Student: Which surface does the binder cover on this target, a peptidoglycan binding-like domain-containing protein from a Bacillota bacterium?

The target reads: MPNTVTTPKPIIMRGDEGIFVNNLQTMLTELGYDPGPIDSMFGLQTEHAVKSFQADWGLIIDGIVNQRTWDALDRAMAGQPPPLGVVEWIKAHKLLTGALVGLGILGTYLVVKK

The starting minibinder reads: QLELSPAQAAFLEDRLDYGEEYDDNEENREEYFEDIRRRKGDPNYEPTEEEKRRAAEWFAREKAAFERRFAAFLASL

Folding the sequences together gives this model.
């Protein structure tokens, strides 16, 4: 059984250090994200790798590794696909799917934001 | 521009704002170098030219990866 421990993992974020940060950085690297060096220091590169993972897994993109993010990391390490990828998330939210089909909205938004 | 619901707008803004964090600019570079200073234990550490080059490469690589993910997202609609 891949998870026999019931103790929740700590919430970790930018500025934290230690073994859980090291474990996080190792996981992110194995999953194909770039957390920077595996140095047990939760820096900018590790924060951005977490955000990239959160984006791919449909989580809130806050760079904070809470229990939901840990659970997703554990599932990803076990070889599970994201439970609802961006495509599947959109299908589950039919109203947003209609808006996103109008690609001009996103293109206009990006141009304005630049 | 078409109107989006607040939830739709927040979702898209979250993804778009995340990408701006990879822009290679003075502010983002200083955040990058702050990590180096933490690793060295020296808040006044001056990055080497190699470290500056590595920063530029990281920003470029990660921005390109973000753009590929975002394009793939748009294509999946």
């Amino acid at each position: 059984m891949p998870n026999t421990v019931t103790t929740p993992k700590p919430i970790i974020m930018r500025g934290d250090e230690g073994i859980f940060v090291n474990n996080l950085q190792t996981m992110l690297t194995e999953l194909g994200y770039d957390p920077g060096p595996i140095d047990s220091m939760f820096g900018l590169q590790t924060e951005h790798a977490v955000k990239s993972f959160q984006a791919d897994w449909g989580l809130i993109i806050d760079g904070i590794v809470n229990q939901r993010t840990w659970d997703a990391l554990d599932r990803a390490m076990a070889g599970q696909p994201p439970p609802l990828g961006v495509v599947e998330w959109i299908k589950a939210h039919k109203l947003l799917t209609g808006a996103l089909v109008g690609l001009g909205i996103l293109g206009t938004y990006l141009v304005v934001k630049k | 521009q078409l109107e989006l619901s607040p939830a739709q707008a927040a979702f898209l803004e979250d993804r778009l704002d995340y990408g701006e964090e990879y822009d290679d600019n003075e502010e983002n570079r200083e955040e990058y170098f702050e990590d180096i200073r933490r690793r060295k234990g020296d808040p006044n550490y001056e990055p080497t030219e190699e470290e500056k080059r590595r920063a530029a490469e990281w920003f470029a690589r990660e921005k390109a990866a973000f753009e590929r993910r975002f394009a793939a997202f748009l294509a999946s609609l």

Tutor: It lies across the target helix running from L44 to D56 and the neighbouring loops, which carry R14, D34, D39 and I61. Every structure here is predicted, and every verdict on binding is computed from those models rather than measured.

Student: Binder R15 rests on target I61 and L16 on target Y109, while D35 pairs with target R14 and hydrogen-bonds to the backbone of target L44. Are R15V, L16F and D35M likely to reinforce the interaction?

Tutor: No, they likely undermine it, and no reliable pose emerges. Methionine cannot supply aspartate's salt bridge or backbone bond, which may be the cause.

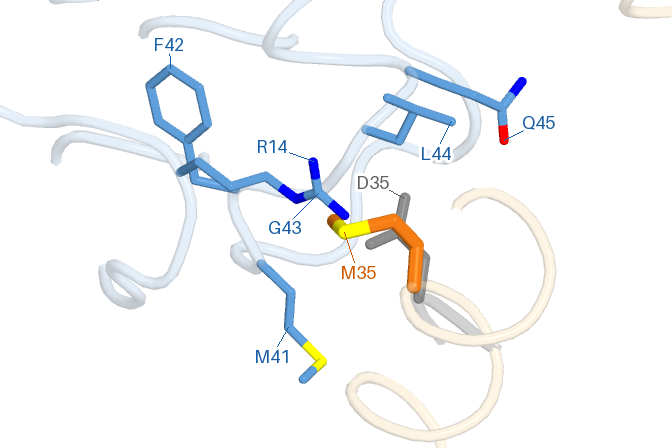
D35M overlaid on the earlier pose near target R14 and L44, with the old side chain gray, the new one orange and target residues blue. Each close-up shows one of several predicted models, with close polar atoms joined by dashes; the text goes by what most predictions agree on, which may be fewer bonds.

Student: Do L4A, L16F and E21M improve the binder? L4 has no steady partner, L16 touches target Y109, and E21 makes polar contacts with target H48 and K51.

Tutor: It appears not; predicted binding hardly changes. A4 grazes target L95, F16 loses contact, and M21 lies against target H48 and K51, where packing may offset the lost polar bonds.

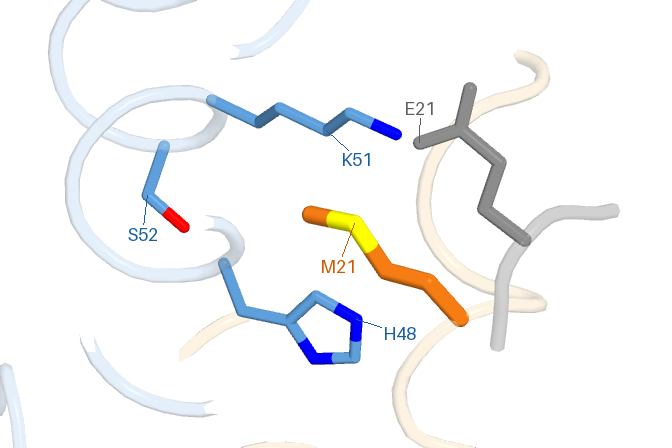
E21M beside target H48, K51 and S52.

Student: Are L2Q, E13S and R38V an upgrade? L2 is free, E13 hydrogen-bonds to target Y109, and R38 reaches target M41 and the F42 backbone.

Tutor: No, a predicted downgrade, with no dependable pose. Serine and valine may be too short to reach those partners. The starting design remains the current lead.

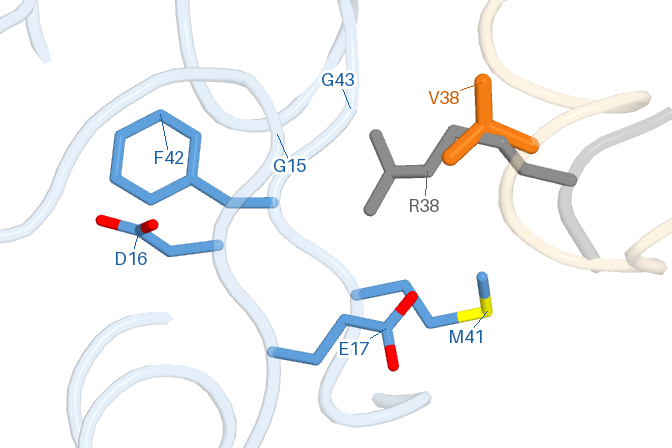
R38V overlaid on the earlier pose near target M41 and F42.

Student: I need at least a match for the current lead. Does R15W, Y22L and E67K clear that bar? R15 touches target I61, Y22 hydrogen-bonds to target H48 and S52, and E67 is free.

Tutor: Yes, it is predicted to surpass it by far, and becomes the current lead. In a shifted pose, W15 covers target A55 as well as I61, L22 packs against target H48, and K67 stays free. Tryptophan's broad ring plausibly suits that nonpolar patch, though no replacement is isolated.

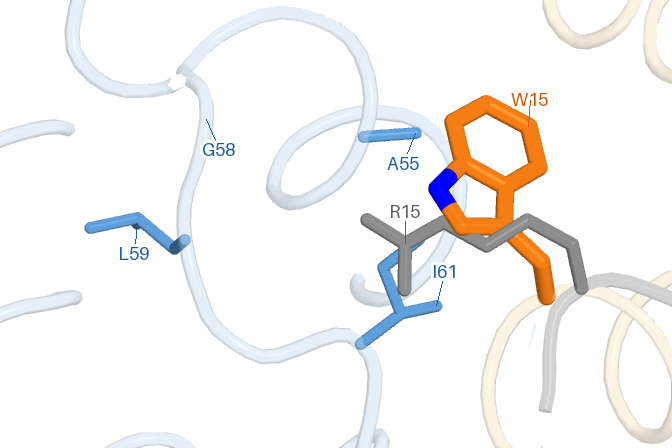
R15W beside target A55 and I61.

Student: Describe how the Q1E, S5N and E21V candidate compares. Q1 and S5 are free; E21 touches target H48 and pairs with K51, near the like-charged E47.

Tutor: It is expected to bind more weakly. E1 stays free, N5 brushes target L95, and V21 loses contact. Valine probably has neither glutamate's charge nor methionine's reach to hold target K51.

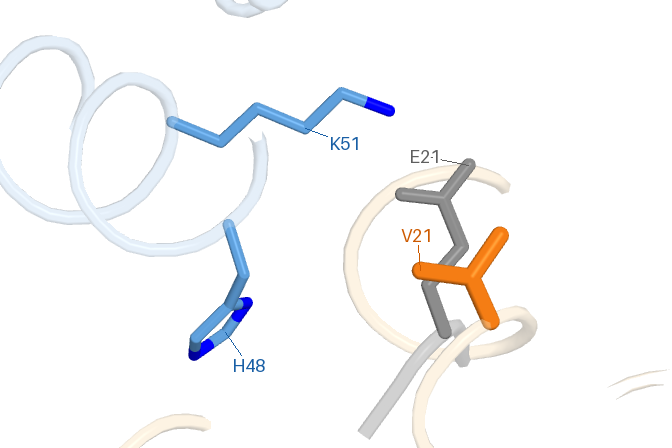
E21V beside target H48 and K51.

Student: Are Y32P, R39Y and F73I likely to strengthen the interaction? Y32 lies on target L44 and Q45, R39 pairs with target D39 and touches P37 and M41, and F73 meets target V86.

Tutor: No, they likely undermine it badly, leaving no trustworthy pose. Proline may disrupt the binder's second helix, and tyrosine cannot keep the salt bridge.

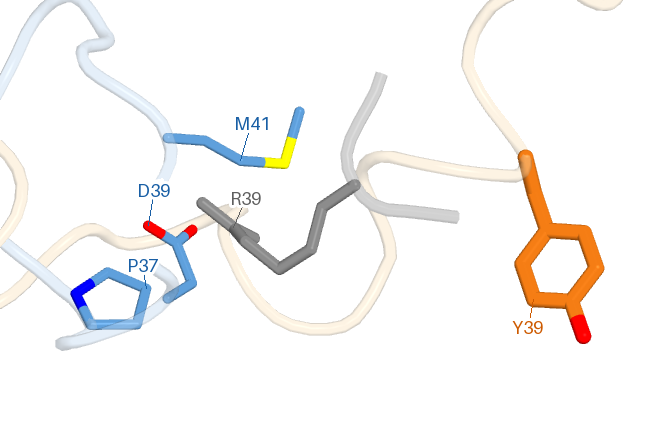
R39Y overlaid on the earlier pose near target P37, D39 and M41.

Student: Is the binder improved by L16S, E62K and R69H? L16 grazes target T108, E62 sits near the like-charged target D34, and R69 bonds with target S52 and D56.

Tutor: It appears not; predicted binding worsens sharply and the pose is uncertain. Histidine, shorter and mostly neutral, probably cannot pair with target D56 as arginine does.

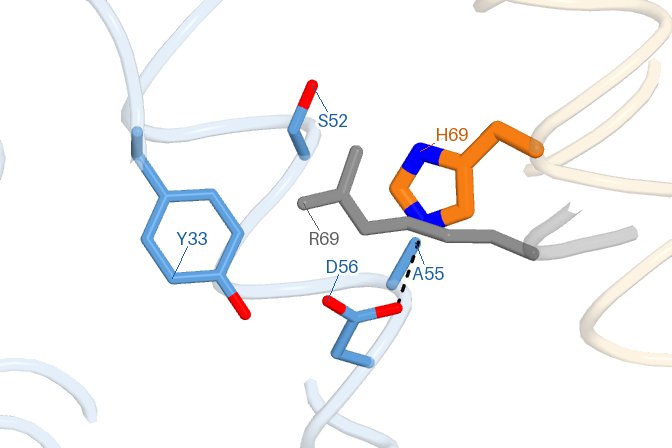
R69H beside target S52 and D56.

Student: Are L4W, R69T and S76L an upgrade? L4 is free, R69 holds target S52 and D56, and S76 skims target V86.

Tutor: No, a large predicted downgrade, again without a credible pose. Losing R69 is common to both of these candidates, which suggests its long, positive side chain matters.

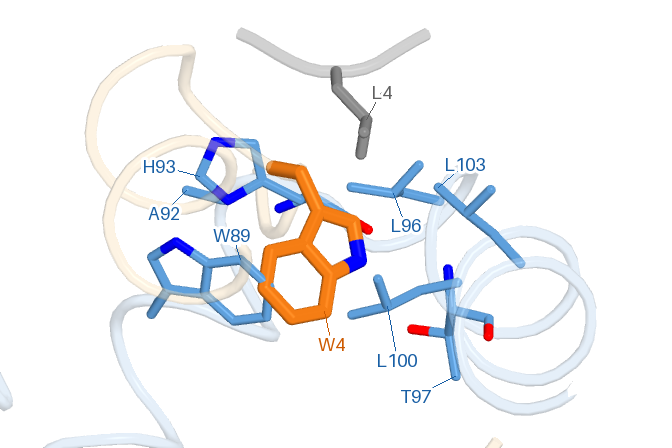
L4W overlaid on the earlier pose near target W89, H93 and L96.

Student: Does Q8T, S76I and L77T at least equal the current lead? Q8 rests on target L96, S76 skims target V86, and L77 grazes target I90 and L100.

Tutor: Yes, it about matches it in prediction, so the lead stays. The pose shifts: T8 loses contact, I76 settles on target I90, and T77 just reaches target L100. These peripheral contacts seem exchangeable.

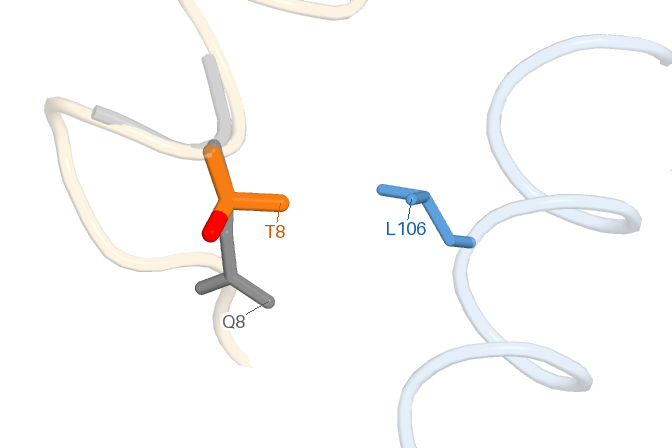
Q8T near target L106, with the old binder overlaid on the new pose.

Student: How does the W15L, L22M and E62Q candidate bind? W15 covers target A55 and I61, L22 meets target H48, and E62 is near target D34.

Tutor: Far more weakly, by prediction. In a shifted pose, L15 keeps target I61 but loses A55, M22 stays on target H48, and Q62 brushes target S52. Contacts gained by binder Y32 and F70 do not compensate, perhaps because leucine covers less than tryptophan.

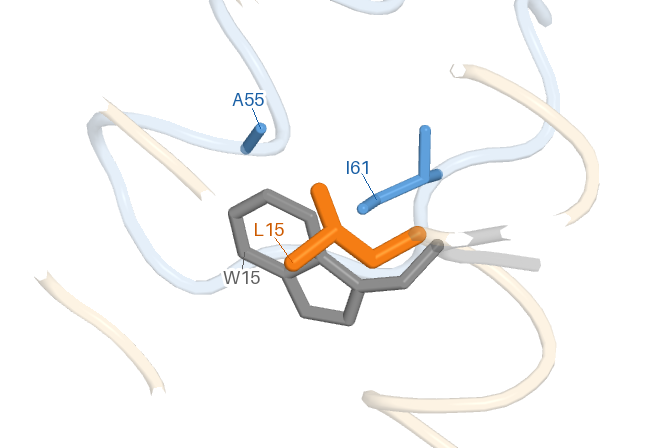
W15L beside target A55 and I61, with the old binder overlaid on the new pose.

Student: Are F11R, D14Y and Y18M likely to reinforce the interaction? F11 touches target W89, D14 touches target I61, and Y18 lies on target K51, S52 and I61, hydrogen-bonding to S52.

Tutor: Yes, it is likely reinforced, and this becomes the current lead. The pose shifts and R11 has no steady partner, but Y14 spreads over target I60, I61 and D62, while M18 fits along target H48, K51 and S52. An aromatic ring probably suits those isoleucines better than a carboxylate, though the credit cannot be divided.

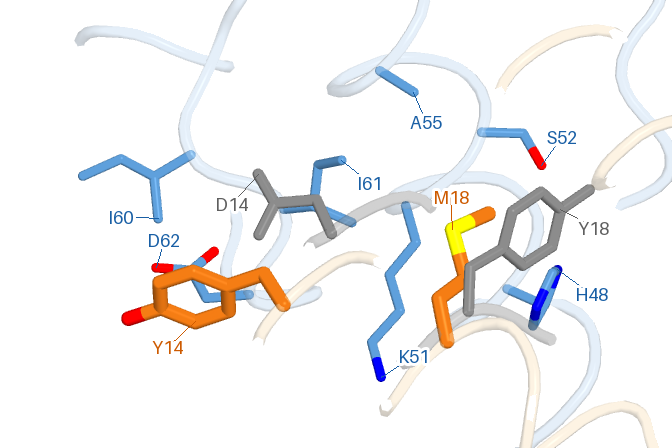
Y18M and D14Y beside target H48, K51, S52, I60, I61 and D62.

Student: Do W15F, N28M and D35E improve it? W15 covers target A55 and I61, N28 grazes target L44, and D35 holds target R14 and the L44 backbone.

Tutor: It appears not; modelled binding is much worse. E35 keeps those bonds and M28 still grazes target L44, but F15 loses its contacts. As the pose shifts, binder Y14 leaves target I60 and D62 for K51 and A55. The smaller ring may fail to anchor this helix.

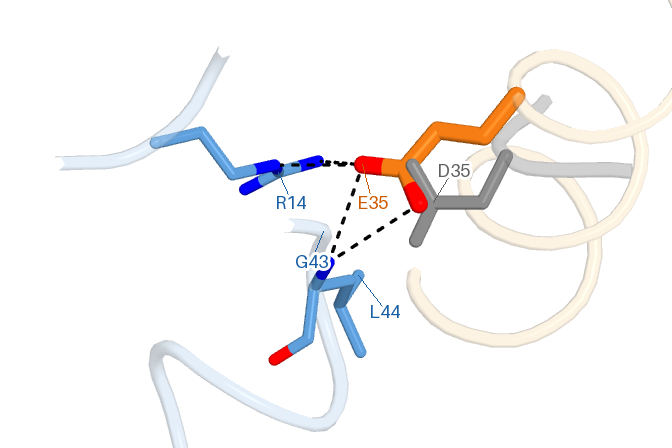
D35E beside target R14, G43 and L44, with the old binder overlaid on the new pose.

Student: Are L12N, Y14A and E62D an upgrade? L12 is free, Y14 covers target I60, I61 and D62, and E62 neighbours target D34.

Tutor: No, a steep predicted downgrade. The pose shifts, N12 stays free, D62 of the binder still faces a like charge, and A14 only brushes target I61. Losing the ring's packing is the likeliest cause, despite new bonds from binder R11 to the target backbone.

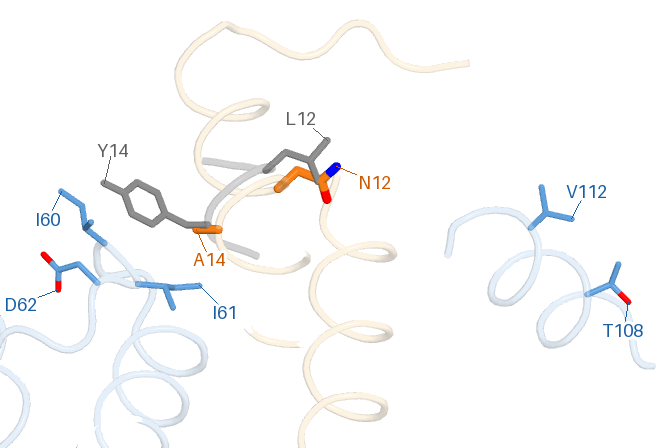
Y14A and L12N, with target I60, I61, D62, T108 and V112.

Student: Does E21D, Y32F and R69E meet the current lead's standard? E21 pairs with target K51, Y32 lies on target L44 and Q45, and R69 pairs with target D56.

Tutor: No, it is predicted to fall far short, with no settled pose. Glutamate would put a negative charge against target D56, and that repulsion may outweigh the two conservative replacements.

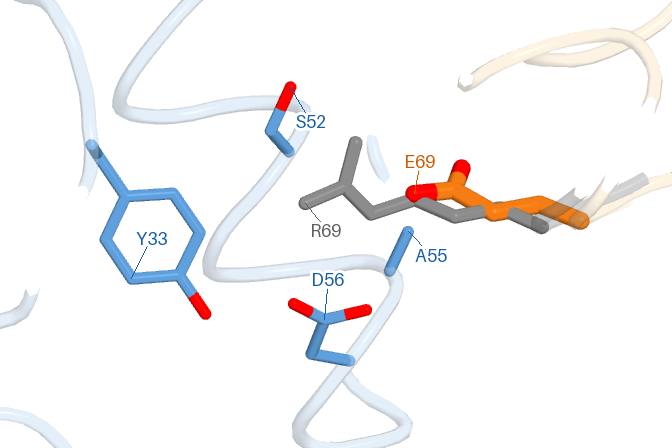
R69E overlaid on the earlier pose near target S52 and D56.

Student: Describe binding with W15M, M18D and W58N. W15 covers target A55 and I61, M18 lines target H48, K51 and S52, and W58 sits on target L44, Q45 and H48.

Tutor: It is computed to be far weaker, and the binder cannot be placed reliably. Each replacement shrinks a packing side chain, so too little nonpolar surface probably remains.

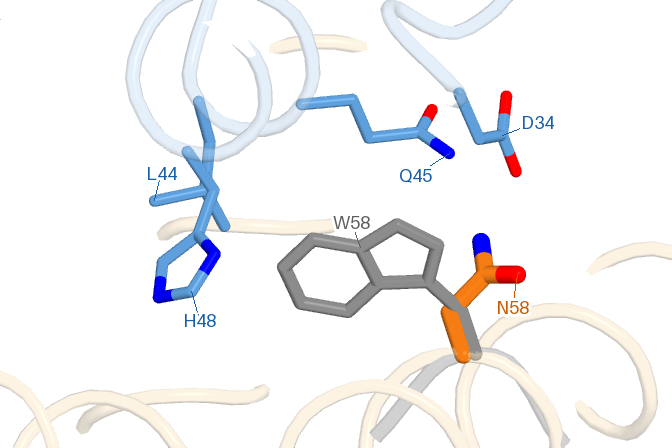
W58N overlaid on the earlier pose near target L44, Q45 and H48.

Student: Are W15L, W58R and A71N likely to tighten the interaction? W15 covers target A55 and I61, W58 rests on target L44, Q45 and H48, and A71 is free.

Tutor: No, they likely weaken it greatly. The pose shifts, N71 stays free, and L15 again loses target A55. R58 bonds with target D34 and Q45 but gives up L44 and H48, and binder M18 also leaves target H48. New polar bonds apparently do not repay the lost packing.

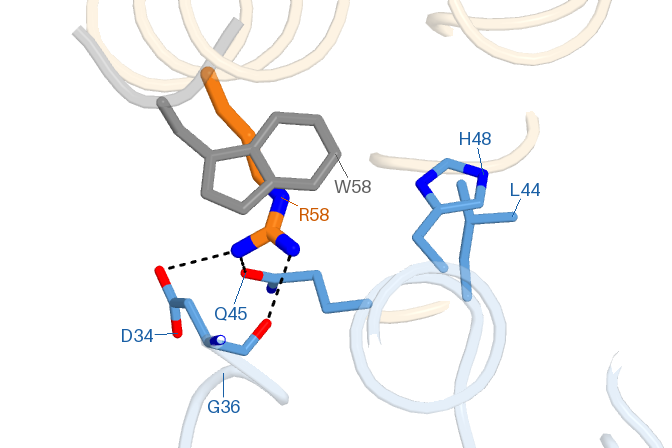
W58R beside target D34, L44, Q45 and H48.

Student: Is the binder improved by E21Q, R39K and R61H? E21 forms a salt bridge with target K51, R39 with target D39, and R61 with target D34.

Tutor: It appears not; predicted binding worsens. K39 keeps its salt bridge, but Q21 only hydrogen-bonds to target K51, and H61 loses contact. The missing charge pairs are a plausible cause.

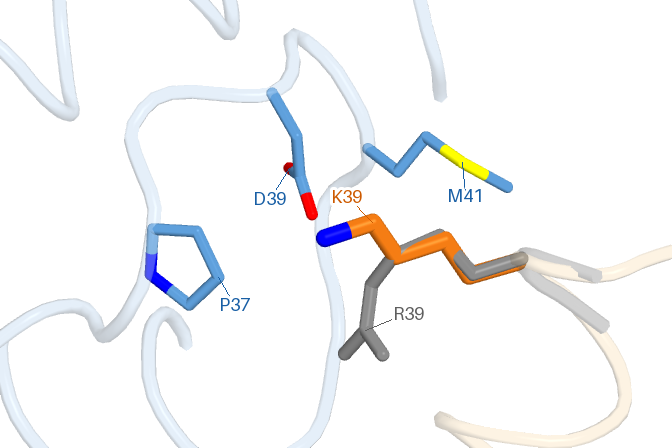
R39K beside target P37, D39 and M41, with the old binder overlaid on the new pose.

Student: Which design comes out best overall?

Tutor: The one combining R15W, Y22L and E67K with F11R, D14Y and Y18M. It is predicted to bind far better than the start, with a confidently modelled interface.

Its sequence is: QLELSPAQAARLEYWLDMGEELDDNEENREEYFEDIRRRKGDPNYEPTEEEKRRAAEWFAREKAAFKRRFAAFLASL

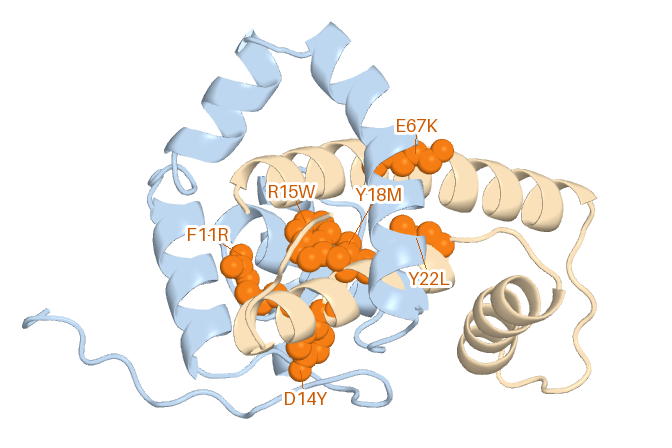
The final complex, with the target pale blue, the binder pale orange and side chains that differ from the start as orange spheres.

Student: What does this target want from a binder?

Tutor: The predictions favor large aromatics on its nonpolar loop patch: binder Y14 over target I60 and I61, and W15 over target A55 and I61. Along the target helix, they favor binder M18 and L22 against H48, with Y32 and W58 covering target L44 and Q45.

Around that packing, they favor complementary charges: binder E21 with target K51, D35 with target R14, R39 with target D39, R61 with target D34, and R69 with target D56. The binder's ends look more tolerant. The predictions argue against shrinking Y14, W15 or W58, removing or reversing the charge of R69, and putting proline in the second helix. Since replacements always come in groups, each preference remains an inference.